# Mutating a nanobody against a peptidoglycan binding-like domain

The target is a peptidoglycan binding-like domain-containing protein from Alphaproteobacteria, possibly just one domain of it.

Target sequence: MTRLTKPVGQAVQNQPGDARYVQFLLNEWRALRGMEALAVDGIVGPLTNAAIRAFQQAETGLVDGQVDRDGPSIKKLEALHIATIVAHVNPIDPYSIHSGLPPVLGTLTPERMADHYLDELRKAQG

Starting nanobody, numbered sequentially like the target: QVQLVESGGGLVQAGGSLRLSCAASGSPISLYGIGWYRQAPGKQRELVAAIFFSGSTVYADSVKGRFTLSRDNAKNTVYLQMNSLKPEDTAVYYCNVLFSSLYWGQGTQVTVSS

Predicted complex (target, then binder):
Amino acid sequence: MTRLTKPVGQAVQNQPGDARYVQFLLNEWRALRGMEALAVDGIVGPLTNAAIRAFQQAETGLVDGQVDRDGPSIKKLEALHIATIVAHVNPIDPYSIHSGLPPVLGTLTPERMADHYLDELRKAQG
Amino acid sequence: QVQLVESGGGLVQAGGSLRLSCAASGSPISLYGIGWYRQAPGKQRELVAAIFFSGSTVYADSVKGRFTLSRDNAKNTVYLQMNSLKPEDTAVYYCNVLFSSLYWGQGTQVTVSS
């Protein structure tokens, strides 16, 4: 189960904490593609909806404008962000997950660090 | 959108101390995890310390026990206190939203002479 409590996007009742989480994750994907950041404000307006659809078009292939709790969009967003985290601790291959990578921050593996980070990120969004 | 500016670098003798600052504007710093990274000439940028959204901290083994992160929400700033500095700590130090590609600044140079 992902860290969303409710779907985010077009034609759903958007919970602000879930929306901020999705906006935050979209911003890393957008940064890697040279796009400007969304406001991380929990308000799902035209810019956030367009960003969801652009992400879906590019990364999942199902463009319905909705990031479902346990759907392909949220799984791909989190997977891409995990890859970014691994790249910050292992710059050789930023988009692959390598089992057995040495920990760089005490006893945490890069993957466990990524999970901890996403948990904290979601909690911080309310 | 948060903006982060590094400061506090300089030249220091081995065994000395420096405090780096990461000042935030445009948003409360408490809404973000903050990472300090360093890059020495000819080496890859490495994460050396992170403060998470909750205020919990983690450190690279190479700096554990010598570096301390803290956050001052009233000043909207994260500090990296660096003690017992070694020549191998020489690098440009950057702060950024933890694990983000968006916010790289110019960094602040730290040079530790032997």
């Amino acid at each position: 189960m992902t860290r969303l409590t409710k779907p985010v996007g077009q034609a759903v009742q958007n919970q602000p904490g879930d929306a901020r989480y999705v906006q935050f994750l979209l911003n890393e994907w957008r940064a890697l593609r040279g796009m400007e950041a969304l406001a991380v404000d929990g308000i799902v307006g035209p810019l956030t909806n367009a960003a969801i659809r652009a992400f879906q078009q590019a990364e999942t292939g199902l463009v319905d404008g909705q990031v479902d709790r346990d759907g392909p969009s949220i799984k791909k967003l989190e997977a891409l962000h995990i890859a970014t985290i691994v790249a910050h601790v292992n710059p050789i291959d930023p988009y692959s997950i390598h089992s057995g990578l040495p920990p760089v921050l005490g006893t945490l593996t890069p993957e466990r660090m990524a999970d901890h980070y996403l948990d904290e990120l979601r909690k911080a969004q309310g | 959108q948060v903006q982060l500016v590094e400061s506090g670098g300089g030249l220091v003798q081995a065994g000395g101390s420096l405090r780096l600052s990461c000042a935030a504007s445009g948003s409360p710093i408490s809404l973000y995890g903050i990472g300090w990274y360093r890059q020495a000439p000819g080496k890859q940028r490495e994460l050396v310390a992170a403060i998470f959204f909750s205020g919990s901290t983690v450190y690279a083994d190479s700096v554990k026990g010598r570096f301390t992160l803290s956050r001052d929400n009233a000043k909207n700033t994260v500090y990296l206190q660096m003690n017992s500095l070694k020549p191998e700590d020489t690098a440009v130090y950057y702060c950024n939203v933890l694990f983000s590609s968006l916010y790289w600044g110019q960094g602040t140079q730290v040079t530790v002479s032997s």

Every structure and binding outcome here comes from computation, and none has been measured.

## 1. F52I

Does F52I turn this nanobody into a better or a worse binder? A worse one, by prediction.

The binder's F52, in CDR2, rests against target H116, Y117 and E120. Isoleucine is also hydrophobic, but it is shorter, branches near the backbone and has no flat ring. The mutant cannot be placed reliably on the target, so its contacts are unknown. A reasonable inference is that this patch needs the shape of phenylalanine as well as its greasiness. The starting design remains the incumbent, the best so far.

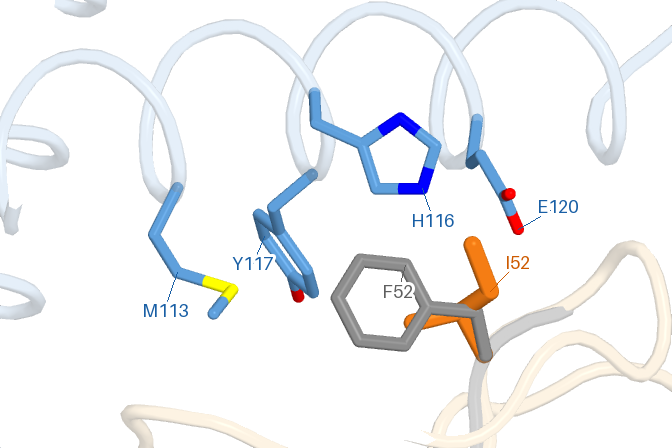
F52I laid onto the earlier pose, with the old side chain in gray, the new one in orange and target M113, H116, Y117 and E120 in blue. Dashes in these pictures mark polar contacts in a single prediction; the discussion ignores those that don't recur across predictions.

## 2. F52R, F53D and L98P

Is the binder improved by F52R, F53D and L98P together? It appears not; predicted binding worsens.

In the incumbent, F53 sits beside F52 and covers target Y117, E120, L121 and A124. The binder's L98, in CDR3, touches target Y117 and hydrogen-bonds to it through the backbone. The mutant trades two rings for charges, one of them an acid near target E120, and adds a proline that restricts the loop. No dependable pose emerges. Any of the three could be responsible, and none is kept.

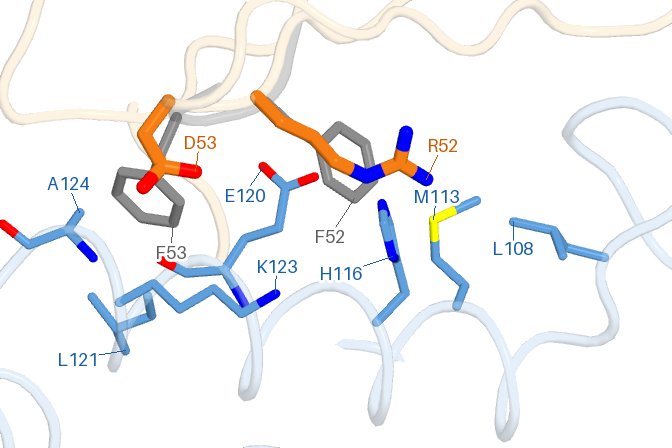
F52R and F53D laid onto the earlier pose, near target H116, E120, L121 and A124.

## 3. S54A, V97L and S100F

Does the combination of S54A, V97L and S100F raise predicted binding? It doesn't; it lowers it.

The binder's S54, in CDR2, hydrogen-bonds to target E120 through both side chain and backbone, and alanine lacks the hydroxyl. In CDR3, V97 brushes target F24, while S100 lies lightly against target E28 and H88. Enlarging both could crowd the loop, but the mutant's placement is too uncertain to tell crowding from the lost hydrogen bond. The incumbent stays.

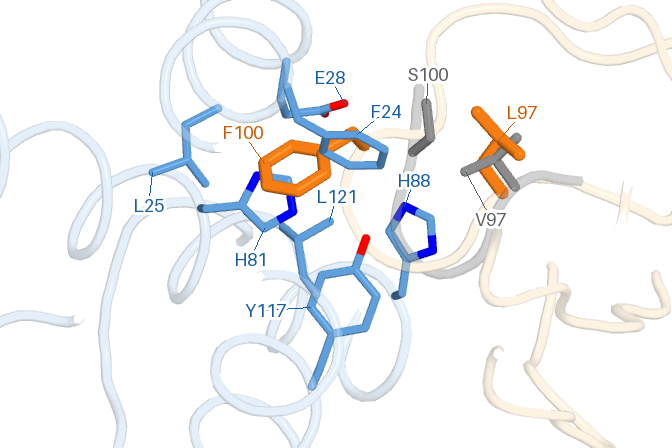
S100F and V97L laid onto the earlier pose, near target F24, E28 and H88.

## 4. S100K

What is the likely consequence of S100K for target engagement? Probably weaker engagement, according to the prediction.

With target E28 nearby, a lysine at binder position 100 might be expected to form a salt bridge. Yet the mutant finds no convincing pose. The serine's faint contacts with target E28 and H88 do not explain the loss, though a site with little room would fit both this result and the mutant containing S100F. Serine is retained.

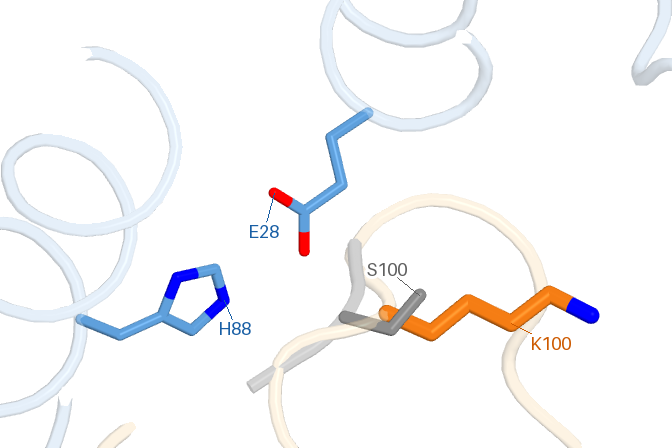
S100K beside target E28 and H88.

## 5. Y32K

True or false: is the Y32K mutant predicted to bind less tightly than the incumbent? True, it is.

The binder's Y32, in CDR1, lies against target F24, ring against ring. Lysine offers a flexible, charged chain in place of that broad surface, and the modelled complex loses its defined arrangement. Target F24 seems to prefer an aromatic or at least nonpolar neighbor, so the tyrosine stays.

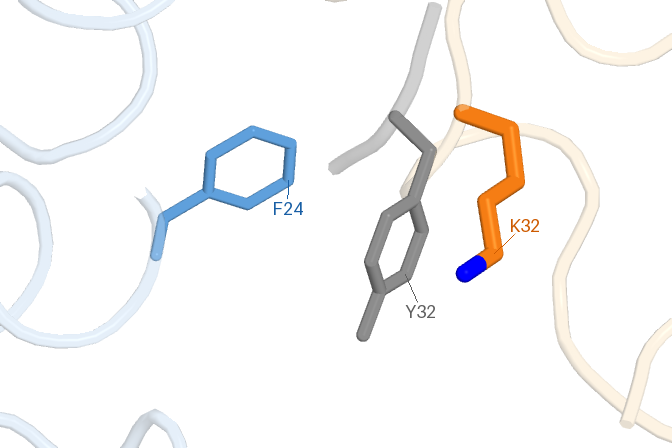
Y32K beside target F24.

## 6. L31I, V58G and Y59N

Do L31I, V58G and Y59N make a better or a worse binder? A better one, as modelled.

In CDR1, the binder's L31 only grazes target Q125, whereas I31 forms a backbone hydrogen bond with it. In CDR2, V58 leans on target L105 and Y59 makes a backbone-to-backbone hydrogen bond with target G106. Both contacts go: G58 just reaches target G100, and N59 has no lasting partner.

The whole nanobody shifts. Its framework L47 now meets target I97, and its S100 hydrogen-bonds to target E28. Meanwhile target E120 loses its contact with binder F52 and its bonds to the backbones of F53 and S54. The gain may come from this new seating, and no single mutation can claim it. All three pass into the new incumbent.

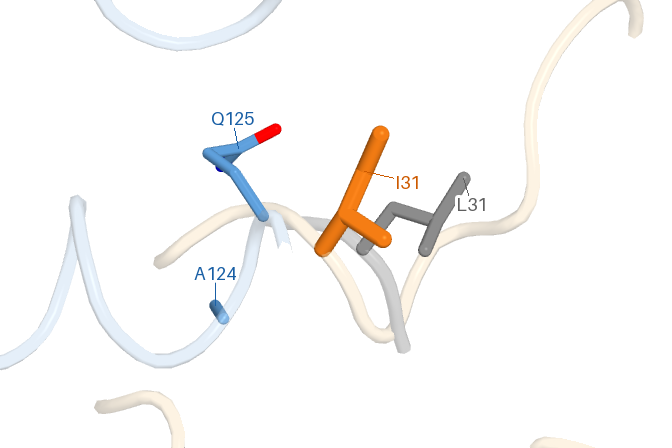
L31I beside target A124 and Q125.

## 7. A50L, F53R and S100D

Is the new incumbent improved by A50L, F53R and S100D? It appears not; predicted binding becomes far worse.

The binder's A50, in CDR2, has no consistent target contact, so leucine adds bulk with no obvious partner. F53R replaces the ring that covers target Y117, E120, L121 and A124. S100D puts a negative charge where serine hydrogen-bonds to the likewise negative target E28. Each is a plausible liability, and without a trustworthy pose they cannot be separated. All are dropped.

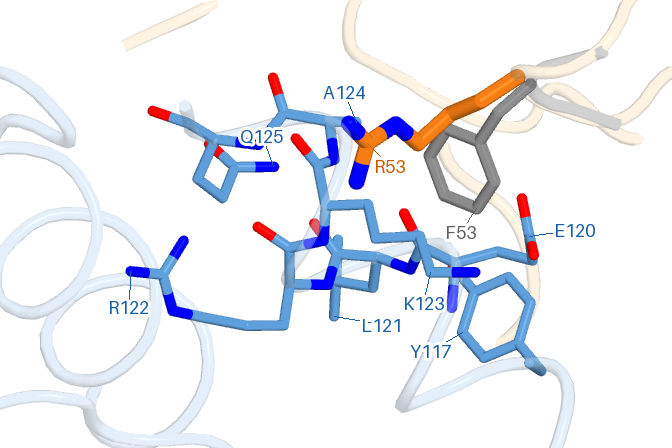
F53R laid onto the earlier pose, near target Y117, E120, L121 and A124.

## 8. F52L

Does F52L raise predicted binding? It doesn't; it lowers it sharply.

Since the shift, the binder's F52 nestles against target L101 and Y117. Leucine is a conservative replacement on paper, yet the mutant has no well-defined position on the target. Isoleucine also lost ground here in the earlier pose, which suggests that an aliphatic side chain cannot stand in for the flat ring. F52 is kept.

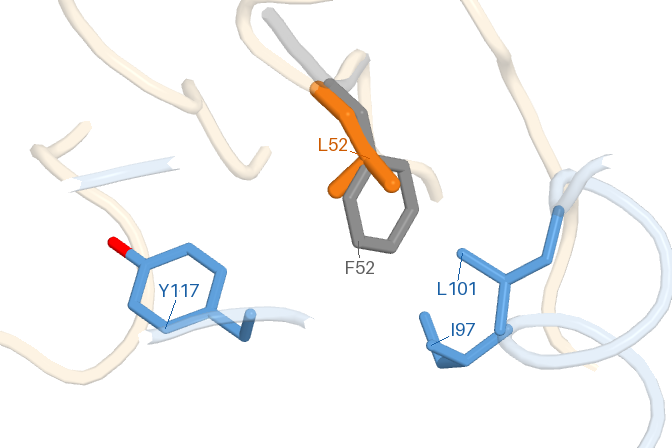
F52L laid onto the earlier pose, near target I97, L101 and Y117.

## 9. F52L, N59K and Y103D

What should F52L, N59K and Y103D together do to target engagement? The prediction is much weaker engagement.

The binder again gives up its ring against target L101 and Y117. Its N59 has no regular contact to lose, and its Y103, in CDR3, only skims target N27, E28 and V40, where an aspartate might be repelled by the glutamate. No reliable complex results. Since F52L alone causes a large predicted loss, this shows only that the other two mutations do not rescue it. The incumbent is unchanged.

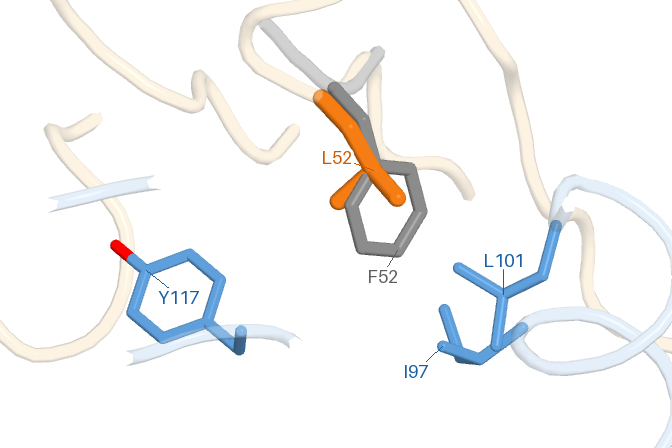
F52L, from the triple mutant, laid onto the earlier pose near target I97, L101 and Y117.

## 10. L102E

True or false: is the L102E mutant expected to bind less tightly than the incumbent? True, and by a wide margin.

The binder's L102, in CDR3, lies along a target helix at N27 and A31. Glutamate makes a poor partner for the alanine's methyl group and brings a negative charge close to target E28. Either effect could explain why the mutant fails to settle into a clear pose. Leucine remains.

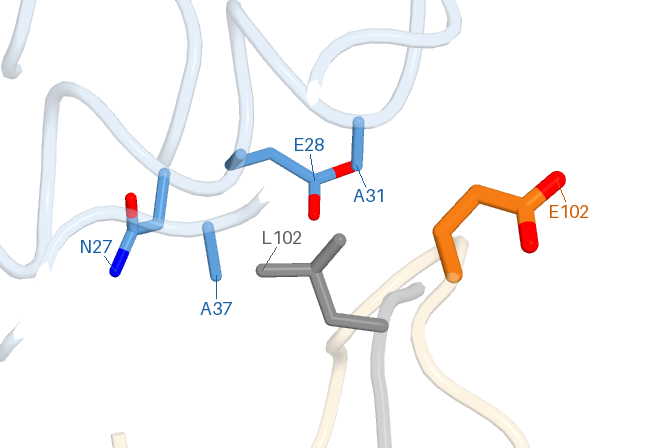
L102E near target N27, E28, A31 and A37.

## 11. F52Y, F53N and S101R

Do F52Y, F53N and S101R give a better or a worse binder? A far worse one, the computation says.

Tyrosine preserves the ring at binder position 52 but adds a hydroxyl near target L101 and Y117. Asparagine at 53 removes most of the surface that covers target Y117, E120, L121 and A124. Arginine is much larger than the CDR3 residue S101, which makes only glancing contact with target E28 and A31. The binding mode is unresolved, and the result does not show whether tyrosine alone would be tolerated. None is carried forward.

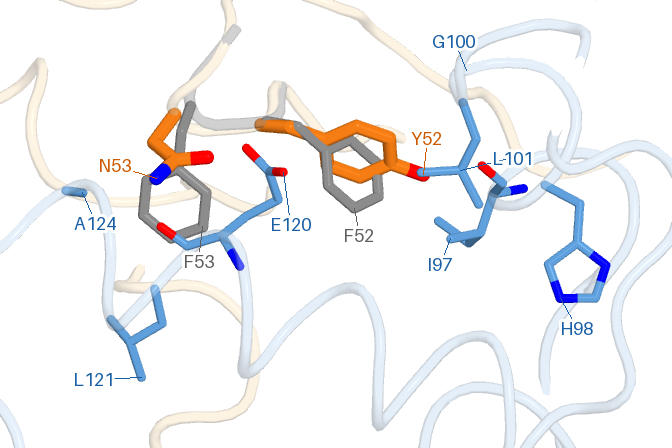
F52Y and F53N laid onto the earlier pose, near target I97, L101, E120 and L121.

## 12. G33A

Is the binder improved by G33A? It appears so; predicted binding strengthens.

The binder's G33, in CDR1, makes no persistent target contact, while the alanine lightly touches target Y117. Elsewhere, binder L47 gains contact with target G100 and L101, and binder A50 forms a backbone-to-backbone hydrogen bond with target G100. The added methyl may fill a small gap or steady the backbone, allowing a closer fit. This mutant becomes the incumbent.

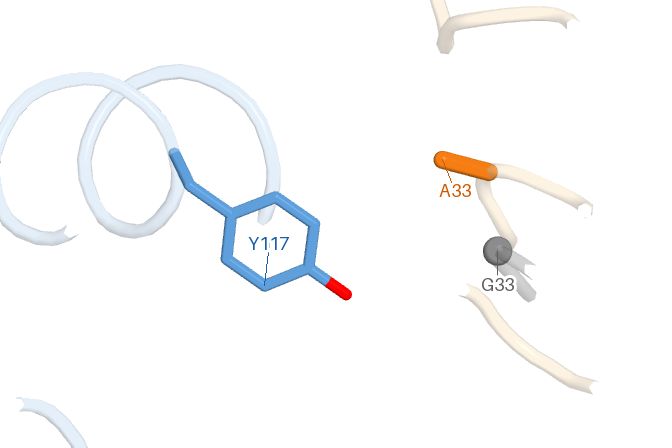
G33A beside target Y117.

## 13. I31R, F99K and S101D

Do I31R, F99K and S101D raise predicted binding? They don't; they lower it greatly.

The binder's F99, in CDR3, sits among target I85, V89, L101, M113 and Y117, a hydrophobic cluster where burying a lysine should be costly. I31R changes the residue that touches and hydrogen-bonds to target Q125, and S101D places an acid near target E28. F99K is the likeliest culprit on chemical grounds, but it is not tested alone and the mutant yields no credible pose. The incumbent holds.

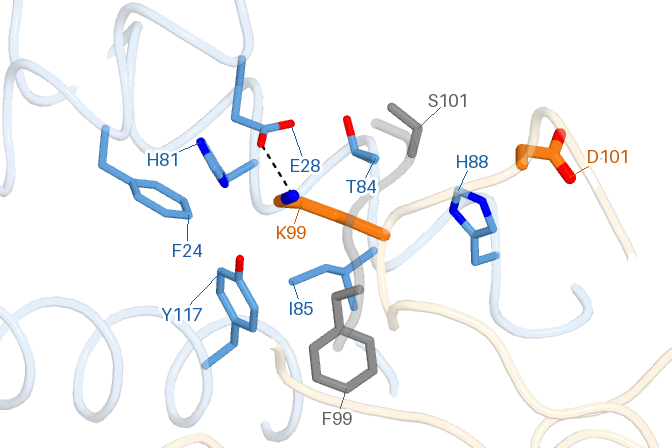
F99K and S101D near target F24, E28, I85, H88 and Y117.

## 14. S100G

What does S100G do to target engagement? It is predicted to weaken it greatly.

The binder's S100 hydrogen-bonds to target E28, whereas glycine has no hydroxyl and merely brushes target H88. The pose shifts: binder F52 picks up target L101, but L47 loses target G100 and L101, and A50 loses its backbone bond to target G100. Together with the lysine result, this suggests that the position needs a side chain that is both small and able to hydrogen-bond. Glycine may also loosen the loop. Serine stays.

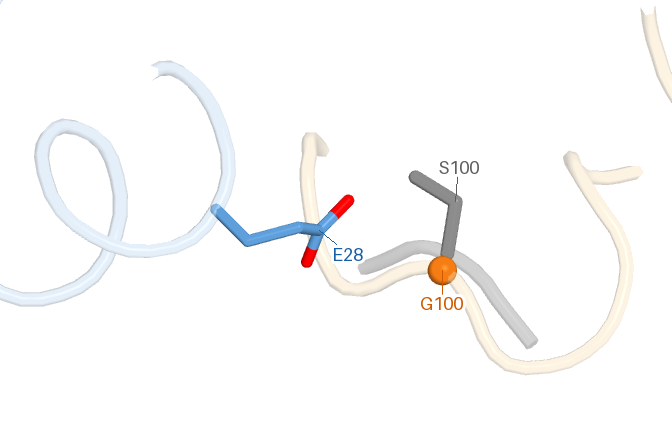
S100G beside target E28.

## 15. G58Y

True or false: is the G58Y mutant predicted to bind less tightly than the incumbent? False; it is predicted to bind more tightly.

The binder's G58 only skirts target G100, L101 and P102. Tyrosine lays its ring against target S96 and I97, covering surface that glycine cannot reach. The pose adjusts, pressing binder A33 against target Y117 and binder F52 against target G100 and L101.

The L47 and A50 contacts gained with G33A disappear here too, so they are evidently not essential. The new packing seems to more than compensate, and G58Y joins the incumbent.

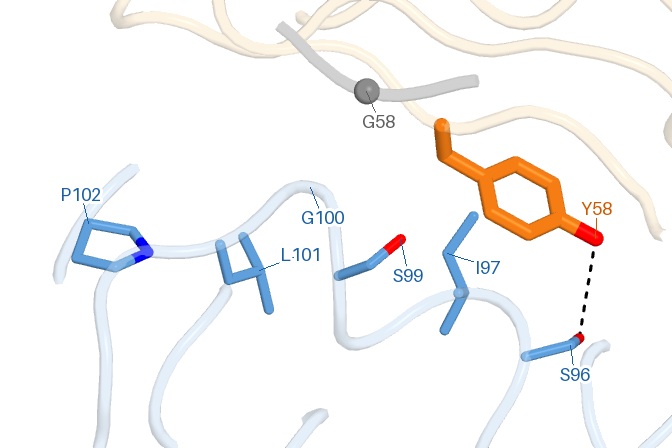
G58Y near target S96, I97, G100, L101 and P102.

## 16. I31H, T57H and L102T

Do I31H, T57H and L102T produce a better or a worse binder? A much worse one, by prediction.

The binder's I31 bonds to target Q125 through its backbone, which histidine could in principle still do. T57, in CDR2, has only slight contact with target S99 and G100, and histidine adds bulk there. L102T shortens the side chain lying against target N27 and A31 and makes it more polar. That echoes L102E, but the mutant's position on the target is uncertain and the loss cannot be assigned to one change. None is adopted.

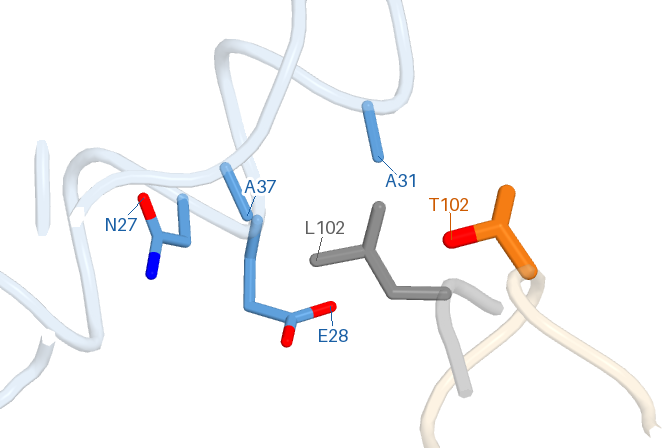
L102T laid onto the earlier pose, near target N27, E28, A31 and A37.

## What does this target want from a binder?

The best design is the mutant from trial 15, which differs from the start by L31I, G33A, V58Y (by way of glycine) and Y59N. Its predicted binding is far better than the starting nanobody's, though the modelled interface is only moderately certain.

Final sequence: QVQLVESGGGLVQAGGSLRLSCAASGSPISIYAIGWYRQAPGKQRELVAAIFFSGSTYNADSVKGRFTLSRDNAKNTVYLQMNSLKPEDTAVYYCNVLFSSLYWGQGTQVTVSS

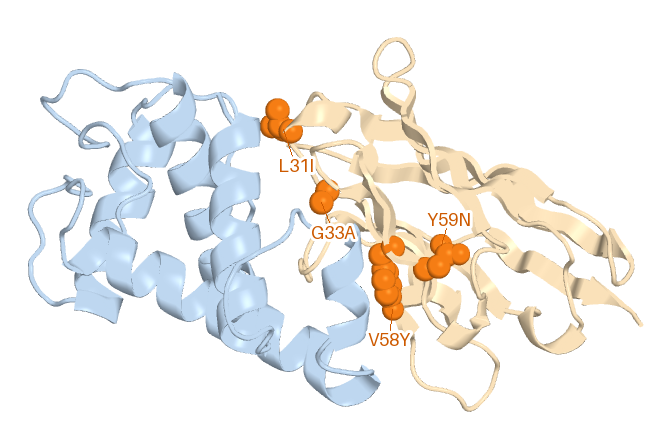
The final complex, with the target in pale blue, the binder in pale orange and the side chains that differ from the start as orange spheres.

The predictions favor aromatic side chains spread across the target's helices. The binder's F52 meets target I97, G100, L101 and Y117, its Y32 meets target F24, and its Y58 meets target S96 and I97. Single mutations support all three. Binder F53 covers target Y117, E120, L121 and A124, and binder F99 lies among target I85, H88, V89, I97 and Y117, though these two are only ever changed alongside other residues.

Around the rings, the predictions favor alanine at binder position 33 against target Y117, serine at 100 to hydrogen-bond with target E28, and leucine at 102 against target N27 and A31. Binder I31 adds a backbone bond to target Q125, but its own benefit is not isolated.

They disfavor isoleucine or leucine in place of the binder's F52, charges at its positions 32 and 102, and either lysine or glycine at 100. A nearby acid on the target is not reason enough to add a positive charge. The binder's D61 remains close to target D93, a possible repulsion that no mutant tests.